Minibinder design against a diguanylate cyclase

The site on this diguanylate cyclase from Pseudomonadales poses a problem of mixed chemistry. Hydrophobic side chains from helices and strands lie among charged groups and exposed backbone, and a binder has to cover the former while leaving the latter with partners or water. All structures and binding changes described here are computed predictions, not experimental observations.

Target sequence: MLKGKLAARLCYIDIDSFKPFNDIYGYGKGDEILLGLAQILKSICDPDCDFVGHIGGDDFMLVLRSDDWHERLDKLNVQFQQLCRRLYRSEHLTANGFEAPDRDGNWRTHPLLNLSIGVLDLTSEEAPGVTAELLAEYASNNKHLAKKRQGFSVEISPLQGADSHRGHGIRVSHPHLV

Starting binder, 63 residues: MEKIDKIFNELQLKLYKEAVKKYKETEDEEKKKKYKQNIVIFEAFFSNSDDEQKKEYKKVLKQ

Here is the predicted structure of the unmutated complex.
Amino acid sequence: MLKGKLAARLCYIDIDSFKPFNDIYGYGKGDEILLGLAQILKSICDPDCDFVGHIGGDDFMLVLRSDDWHERLDKLNVQFQQLCRRLYRSEHLTANGFEAPDRDGNWRTHPLLNLSIGVLDLTSEEAPGVTAELLAEYASNNKHLAKKRQGFSVEISPLQGADSHRGHGIRVSHPHLV
Amino acid sequence: MEKIDKIFNELQLKLYKEAVKKYKETEDEEKKKKYKQNIVIFEAFFSNSDDEQKKEYKKVLKQ
Repeated sequence: MLKGKLAARLCYIDIDSFKPFNDIYGYGKGDEILLGLAQILKSICDPDCDFVGHIGGDDFMLVLRSDDWHERLDKLNVQFQQLCRRLYRSEHLTANGFEAPDRDGNWRTHPLLNLSIGVLDLTSEEAPGVTAELLAEYASNNKHLAKKRQGFSVEISPLQGADSHRGHGIRVSHPHLV
Repeated sequence: MEKIDKIFNELQLKLYKEAVKKYKETEDEEKKKKYKQNIVIFEAFFSNSDDEQKKEYKKVLKQ
């Protein structure tokens, strides 16, 4: 029947524009974003079979086992955007962005906060081979790939990405709808 | 508990220990704030951990 039944989805989550947001809004507002995101992530997880954790900074990880994972990630995006909308200054909402220094110190216009999500599908045959080193490598690789897209994005890839370009990317882009 | 869950919990503990260590070692106020943010977020997820994991988190926090 179905070979390689899916055992879990590892979701690596990163907040786009978070450093420039902190630079302009301050770490107090940044803390509100991180704690709110943590609560949203916990709320979209099935407490019996899903798992959520923190990697560091604005990086989070989920282990999703439910079949409705797409709907859960869509809820995550909606609730995250509602959280952020409560914190933006009106001029930044109107402009759909804000000016802040980038990593090099150059002032640039940055988009409003968005999530970038890398998803690794693990089959029942693959799950026993997972190690902490593979999780760390996956997070590093998919974080960079996901950041190349604007708005909310989801990128799906195979476990041992010797051919990582074979990934099954899913793009969902709803940066704002007011 | 599945093997993946145990590996994930071990990763969480490792990253928490690193964040606490860096927080205690750094003198840069901006970096110190970032490490404190990490610590607060890790601790918000403690309810997802088993009792042994919670003990390890508390040991790291104390000393």

The binder meets the target with two helices. The first runs past target F51 and A132, and the second lies across target L34, L35, H54 and F60. Each candidate is made from, and compared with, the best design so far.

The first candidate is K33R/I41L. Binder K33 has no steady contact, while I41 sits among target L34, L35, H54 and F60. The pair ranks better and is carried forward. R33 lies against target Y27 and forms a salt bridge with D31, and L41 keeps the same neighbors. The new charge pair or leucine's different branching could account for the gain.

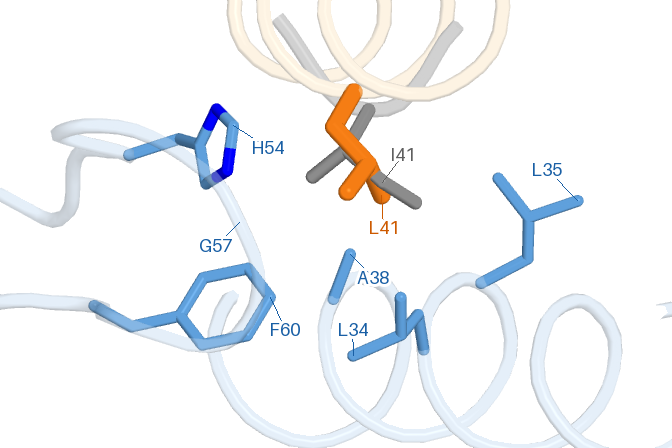
I41L beside target L34, L35, H54 and F60, with the old side chain gray, the new one orange and target residues blue. These views use one predicted model apiece and draw its polar contacts as dashes; only those that persist from model to model count as bonds in the text.

R33K/V40E replaces the arginine at target Y27 and D31, along with a valine that only grazes target L35. It ranks far worse, with no reliable bound structure. Since the starting design accommodates K33, suspicion falls on glutamate, whose charge may be unwelcome beside a leucine.

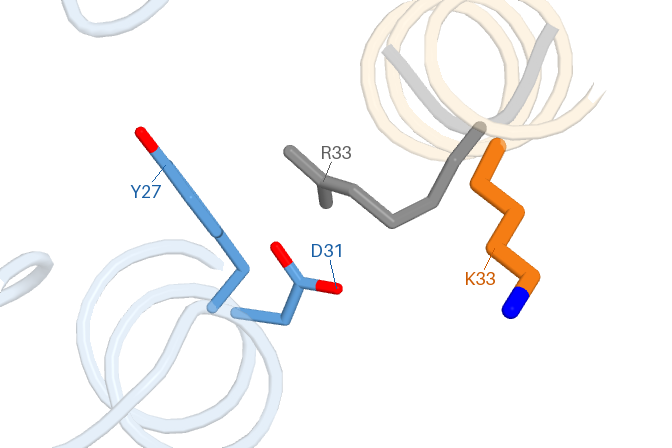
R33K near target Y27 and D31.

E2N/R33H changes the same arginine and a glutamate resting against target R65. Computed binding is about unchanged, and the best design so far stands. N2 hydrogen-bonds to R65, while H33 keeps the Y27 contact without the salt bridge. Either that bridge is dispensable or the new bond offsets its loss.

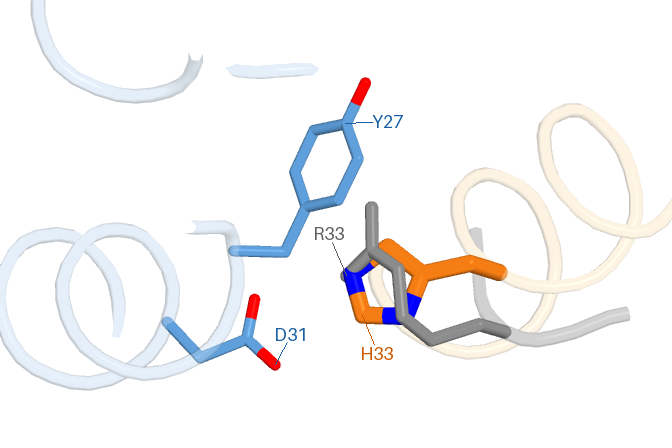
R33H with target Y27 and D31.

In N38R/F45L, the original asparagine touches target H54 and G56 and hydrogen-bonds to the G57 backbone. The phenylalanine spans target A38, K42, V52, G53, H54 and F60. This candidate ranks about level and is not kept. R38 barely reaches the target, but L45 retains the phenylalanine's neighbors, suggesting that a nonpolar side chain can serve here without a ring.

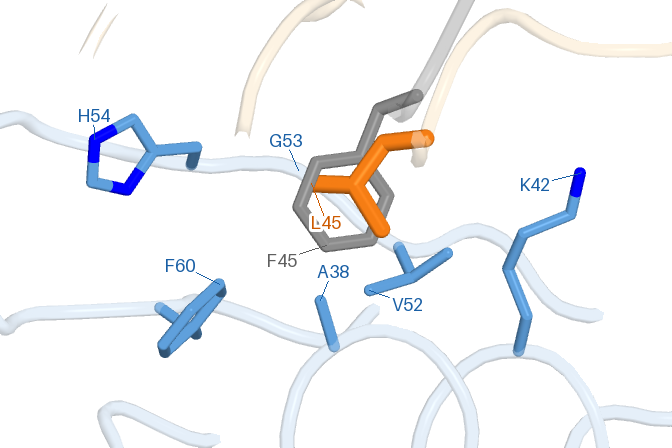
F45L among target A38, K42, V52, H54 and F60.

D5Y/L41F alters an aspartate that touches target F51 and pairs with R65, and the leucine amid target L34, L35, H54 and F60. Computed binding falls sharply, and no credible complex emerges. Losing the salt bridge could be responsible, as could crowding by the larger ring at 41.

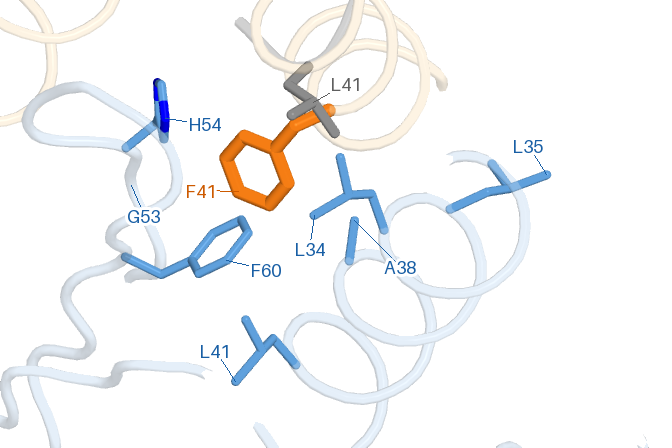
L41F beside target L34, L35, H54 and F60.

F8K/L41F combines that substitution with a change to the phenylalanine lying on target F51, I55 and M61. It ranks far worse, with no dependable placement of the binder. Lysine would bring charge onto a nonpolar surface, so either mutation is a plausible cause.

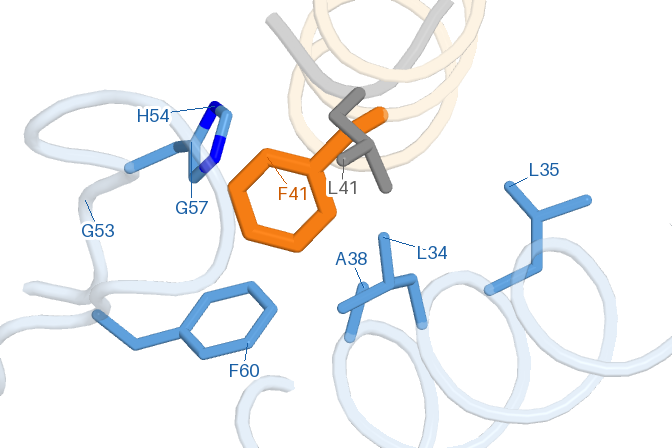
L41F with target L34, L35, A38 and F60.

R33N/F45Q changes the arginine paired with target D31 and the phenylalanine reaching from target A38 to F60. Computed binding drops steeply, leaving no trustworthy structure to inspect. Giving up the salt bridge and a broad hydrophobic contact together may be too costly.

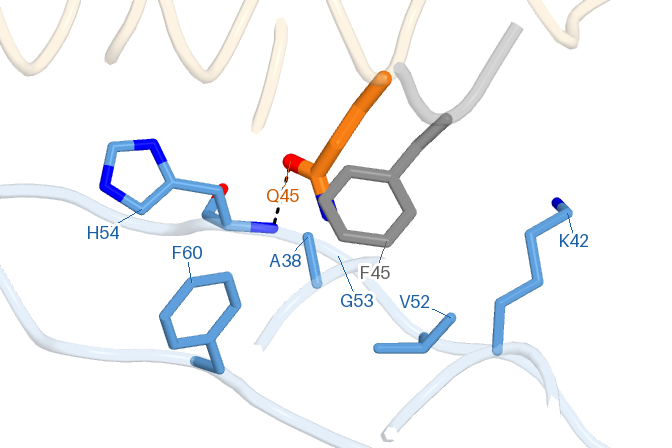
F45Q near target A38, V52, H54 and F60.

R33H/F42E revisits the arginine at target D31 and replaces binder F42, which rests on target H54 and I55. The result ranks worse. H33 hydrogen-bonds to D31 and E42 to H54, but the I55 contact disappears. Because H33 was tolerated earlier, glutamate is the likelier culprit, perhaps because it leaves I55 without a partner.

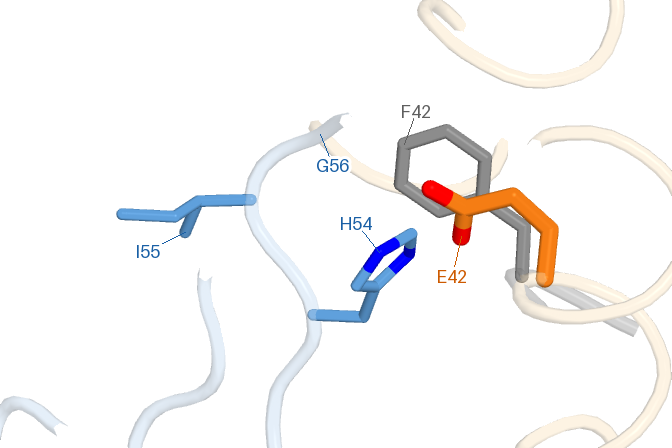
F42E beside target H54, I55 and G56.

L41I/F45N changes both binder residues that touch target F60, one from the L34 side and one from the V52 side. Computed binding goes down. I41 keeps the leucine's neighbors, whereas N45 touches only V52 and bonds to its backbone. That bond probably cannot repay the lost nonpolar coverage, though the return to isoleucine may also matter.

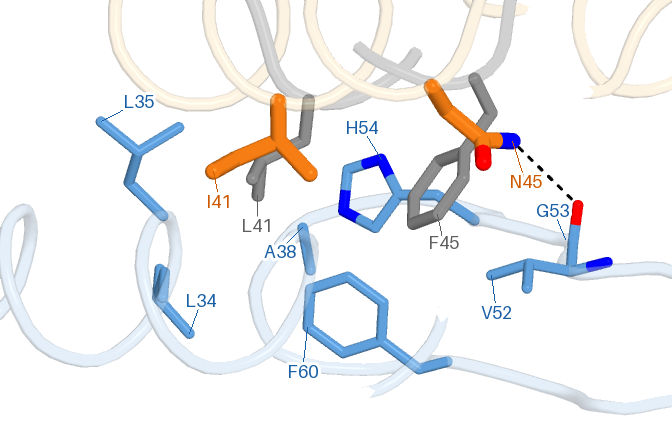
L41I and F45N with target L34, L35, V52, H54 and F60.

Q12M/L41F replaces a glutamine that touches target G53 and hydrogen-bonds to the H54 backbone, plus the leucine next to target L34 and L35. It ranks far worse and yields no convincing complex. Methionine cannot replace that hydrogen bond. Still, three such losses with different partners point to phenylalanine being too bulky at 41, although it is never tested alone.

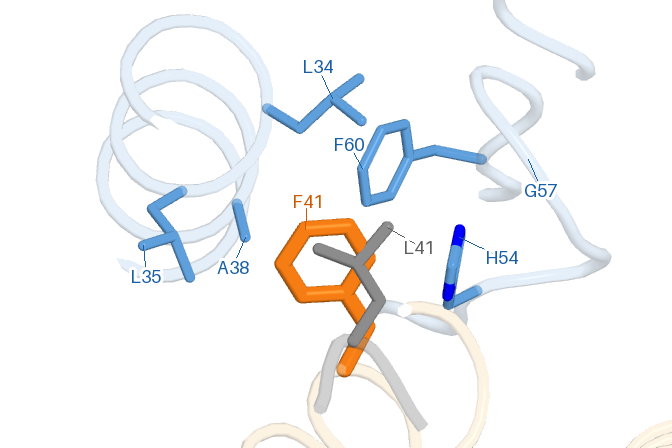
L41F among target L34, L35, H54 and F60.

In L11Y/F42K, the leucine has no steady contact in the best design so far, and the phenylalanine lies on target H54 and I55. Computed binding goes up substantially, and both mutations are kept. Y11 reaches target L135 and A136, while binder K42 hydrogen-bonds to H54 and the I55 backbone. Unlike glutamate, lysine can donate to a backbone carbonyl, which may suit this spot, but tyrosine's added coverage could matter as much.

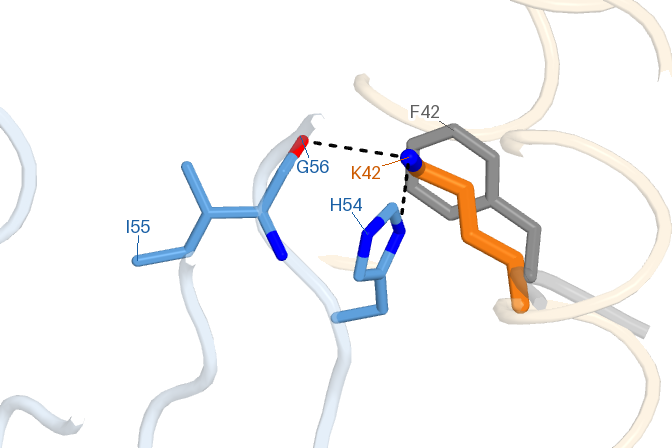
F42K with target H54, I55 and G56.

F8L/Q37M changes a ring now touching target F51, V52, M61 and V63, and a glutamine hydrogen-bonded to target D31. It ranks better and becomes the best design so far. L8 retains only F51, while M37 lies against D31 and L35. Methionine may suit the hydrophobic edge at L35, and the smaller leucine may let the first helix settle, but their contributions cannot be separated.

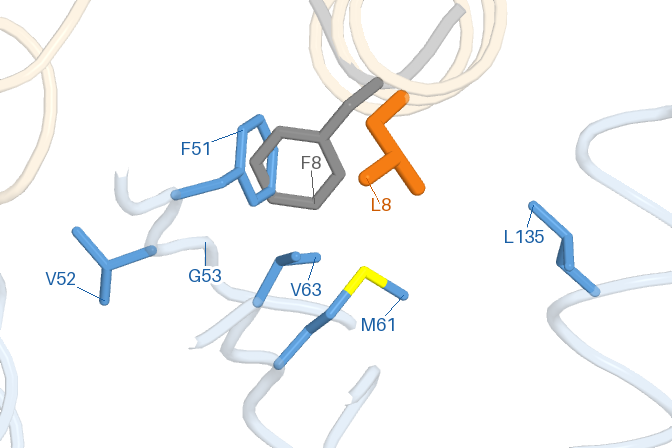
F8L near target F51, V52, M61 and V63.

I7A/F45Y alters the isoleucine on target T131 and A132 and the phenylalanine between target A38 and F60. Computed binding declines. A7 touches V130 and T131 but loses A132. Y45 bonds to the A38 backbone and loses target L41 and K42. Both the smaller side chain and a hydroxyl in a largely nonpolar site could weaken the packing.

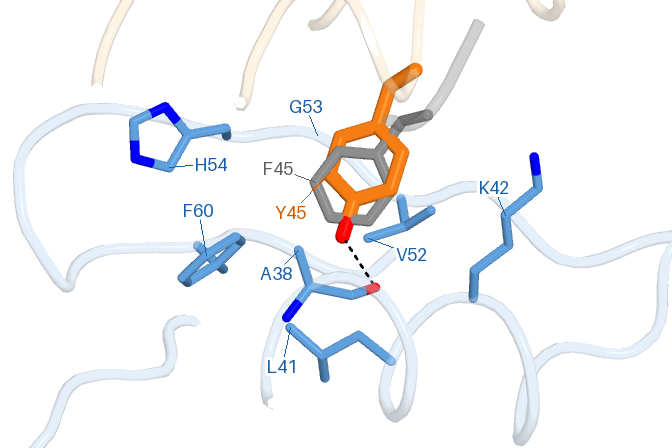
F45Y among target A38, L41, K42 and F60.

K3A/F46Y changes two binder residues without steady target contacts. It ranks worse. A3 just brushes target P128, and Y46 stays clear of the target. Elsewhere, binder Y11 loses target A132 and binder K14 loses its salt bridge to E133, hinting at a shifted first helix. The mutated residues' own contacts do not explain the result.

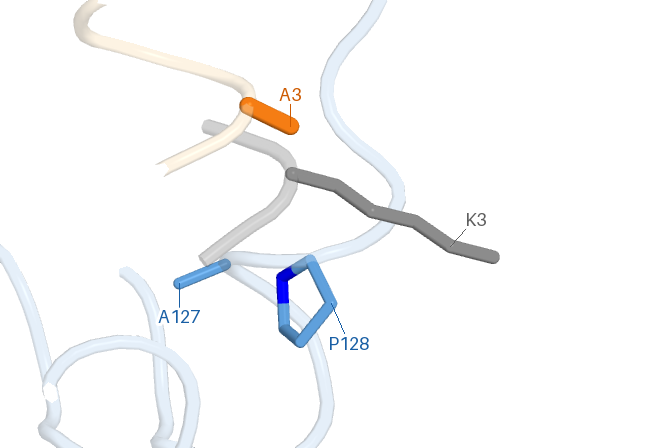
K3A near target A127 and P128.

In E30K/N48Q, the glutamate has no lasting target contact and the asparagine rests against target V52. Computed binding goes down. K30 grazes target Y27, and Q48 adds contact with F51 and a bond to the V52 backbone. The first helix again loses its A132 contact through Y11 and its E133 salt bridge, which may outweigh these local gains.

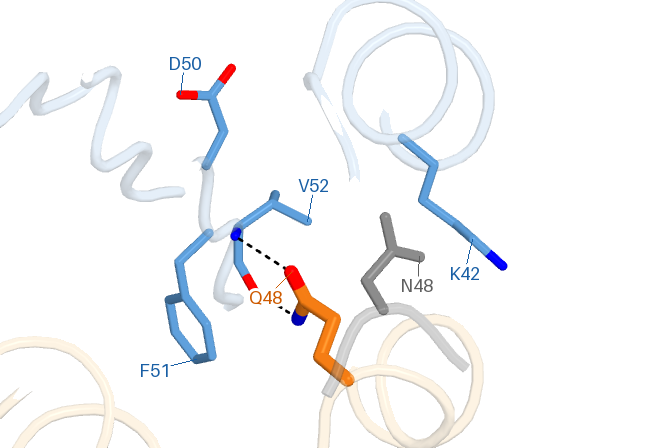
N48Q beside target F51 and V52.

N38D/F45Y changes the asparagine at target H54 and the G57 backbone, along with the phenylalanine spanning target A38 to F60. This candidate ranks worse. D38 keeps the asparagine's contacts, while Y45 again bonds to the A38 backbone and loses target L41. The recurrence suggests that the hydroxyl fits poorly, though the added charge at 38 may contribute.

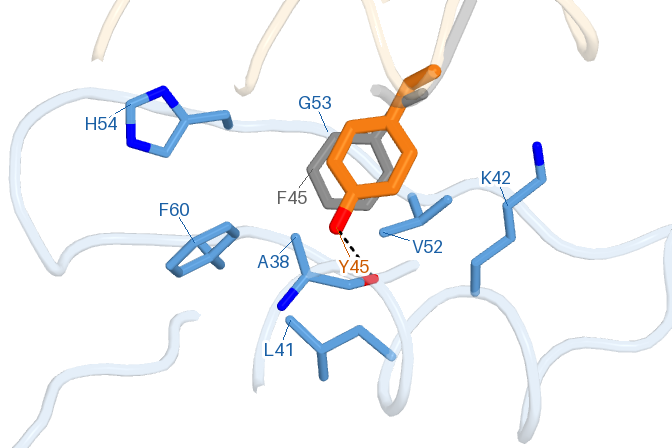
F45Y with target A38, L41, V52 and F60.

The best design overall carries F8L/L11Y/K33R/Q37M/I41L/F42K. It ranks far better than the start, and its interface is predicted with confidence.

Final binder: MEKIDKILNEYQLKLYKEAVKKYKETEDEEKKRKYKMNIVLKEAFFSNSDDEQKKEYKKVLKQ

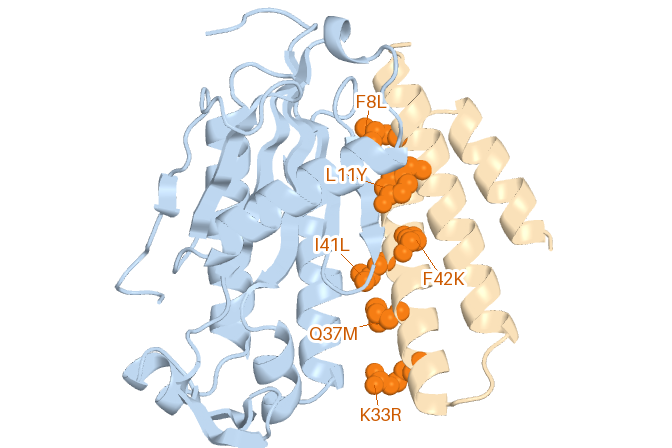
The final complex, with the target pale blue, the binder pale orange and side chains that differ from the start as orange spheres.

The predictions favor a hydrophobic center on the second helix, with leucine at binder position 41 against target L34, L35 and F60, and phenylalanine at 45 across target A38 and V52, where leucine also appears tolerable. Around it, they favor arginine at 33 for target Y27 and D31, methionine at 37 for L35, and lysine at 42 for H54 and the I55 backbone. On the first helix, the preferred design has leucine at 8 on target F51, and isoleucine at 7 and tyrosine at 11 by A132. It also retains salt bridges from binder D5 and K14 to target R65 and E133, and backbone hydrogen bonds from binder Q12 and N38.

The predictions argue against phenylalanine at 41, amides or tyrosine at 45, lysine at 8, and glutamate at 40 or 42. Every mutation was tested in a pair, so these preferences are inferences, firmest where a pattern recurs, as at binder positions 41 and 45.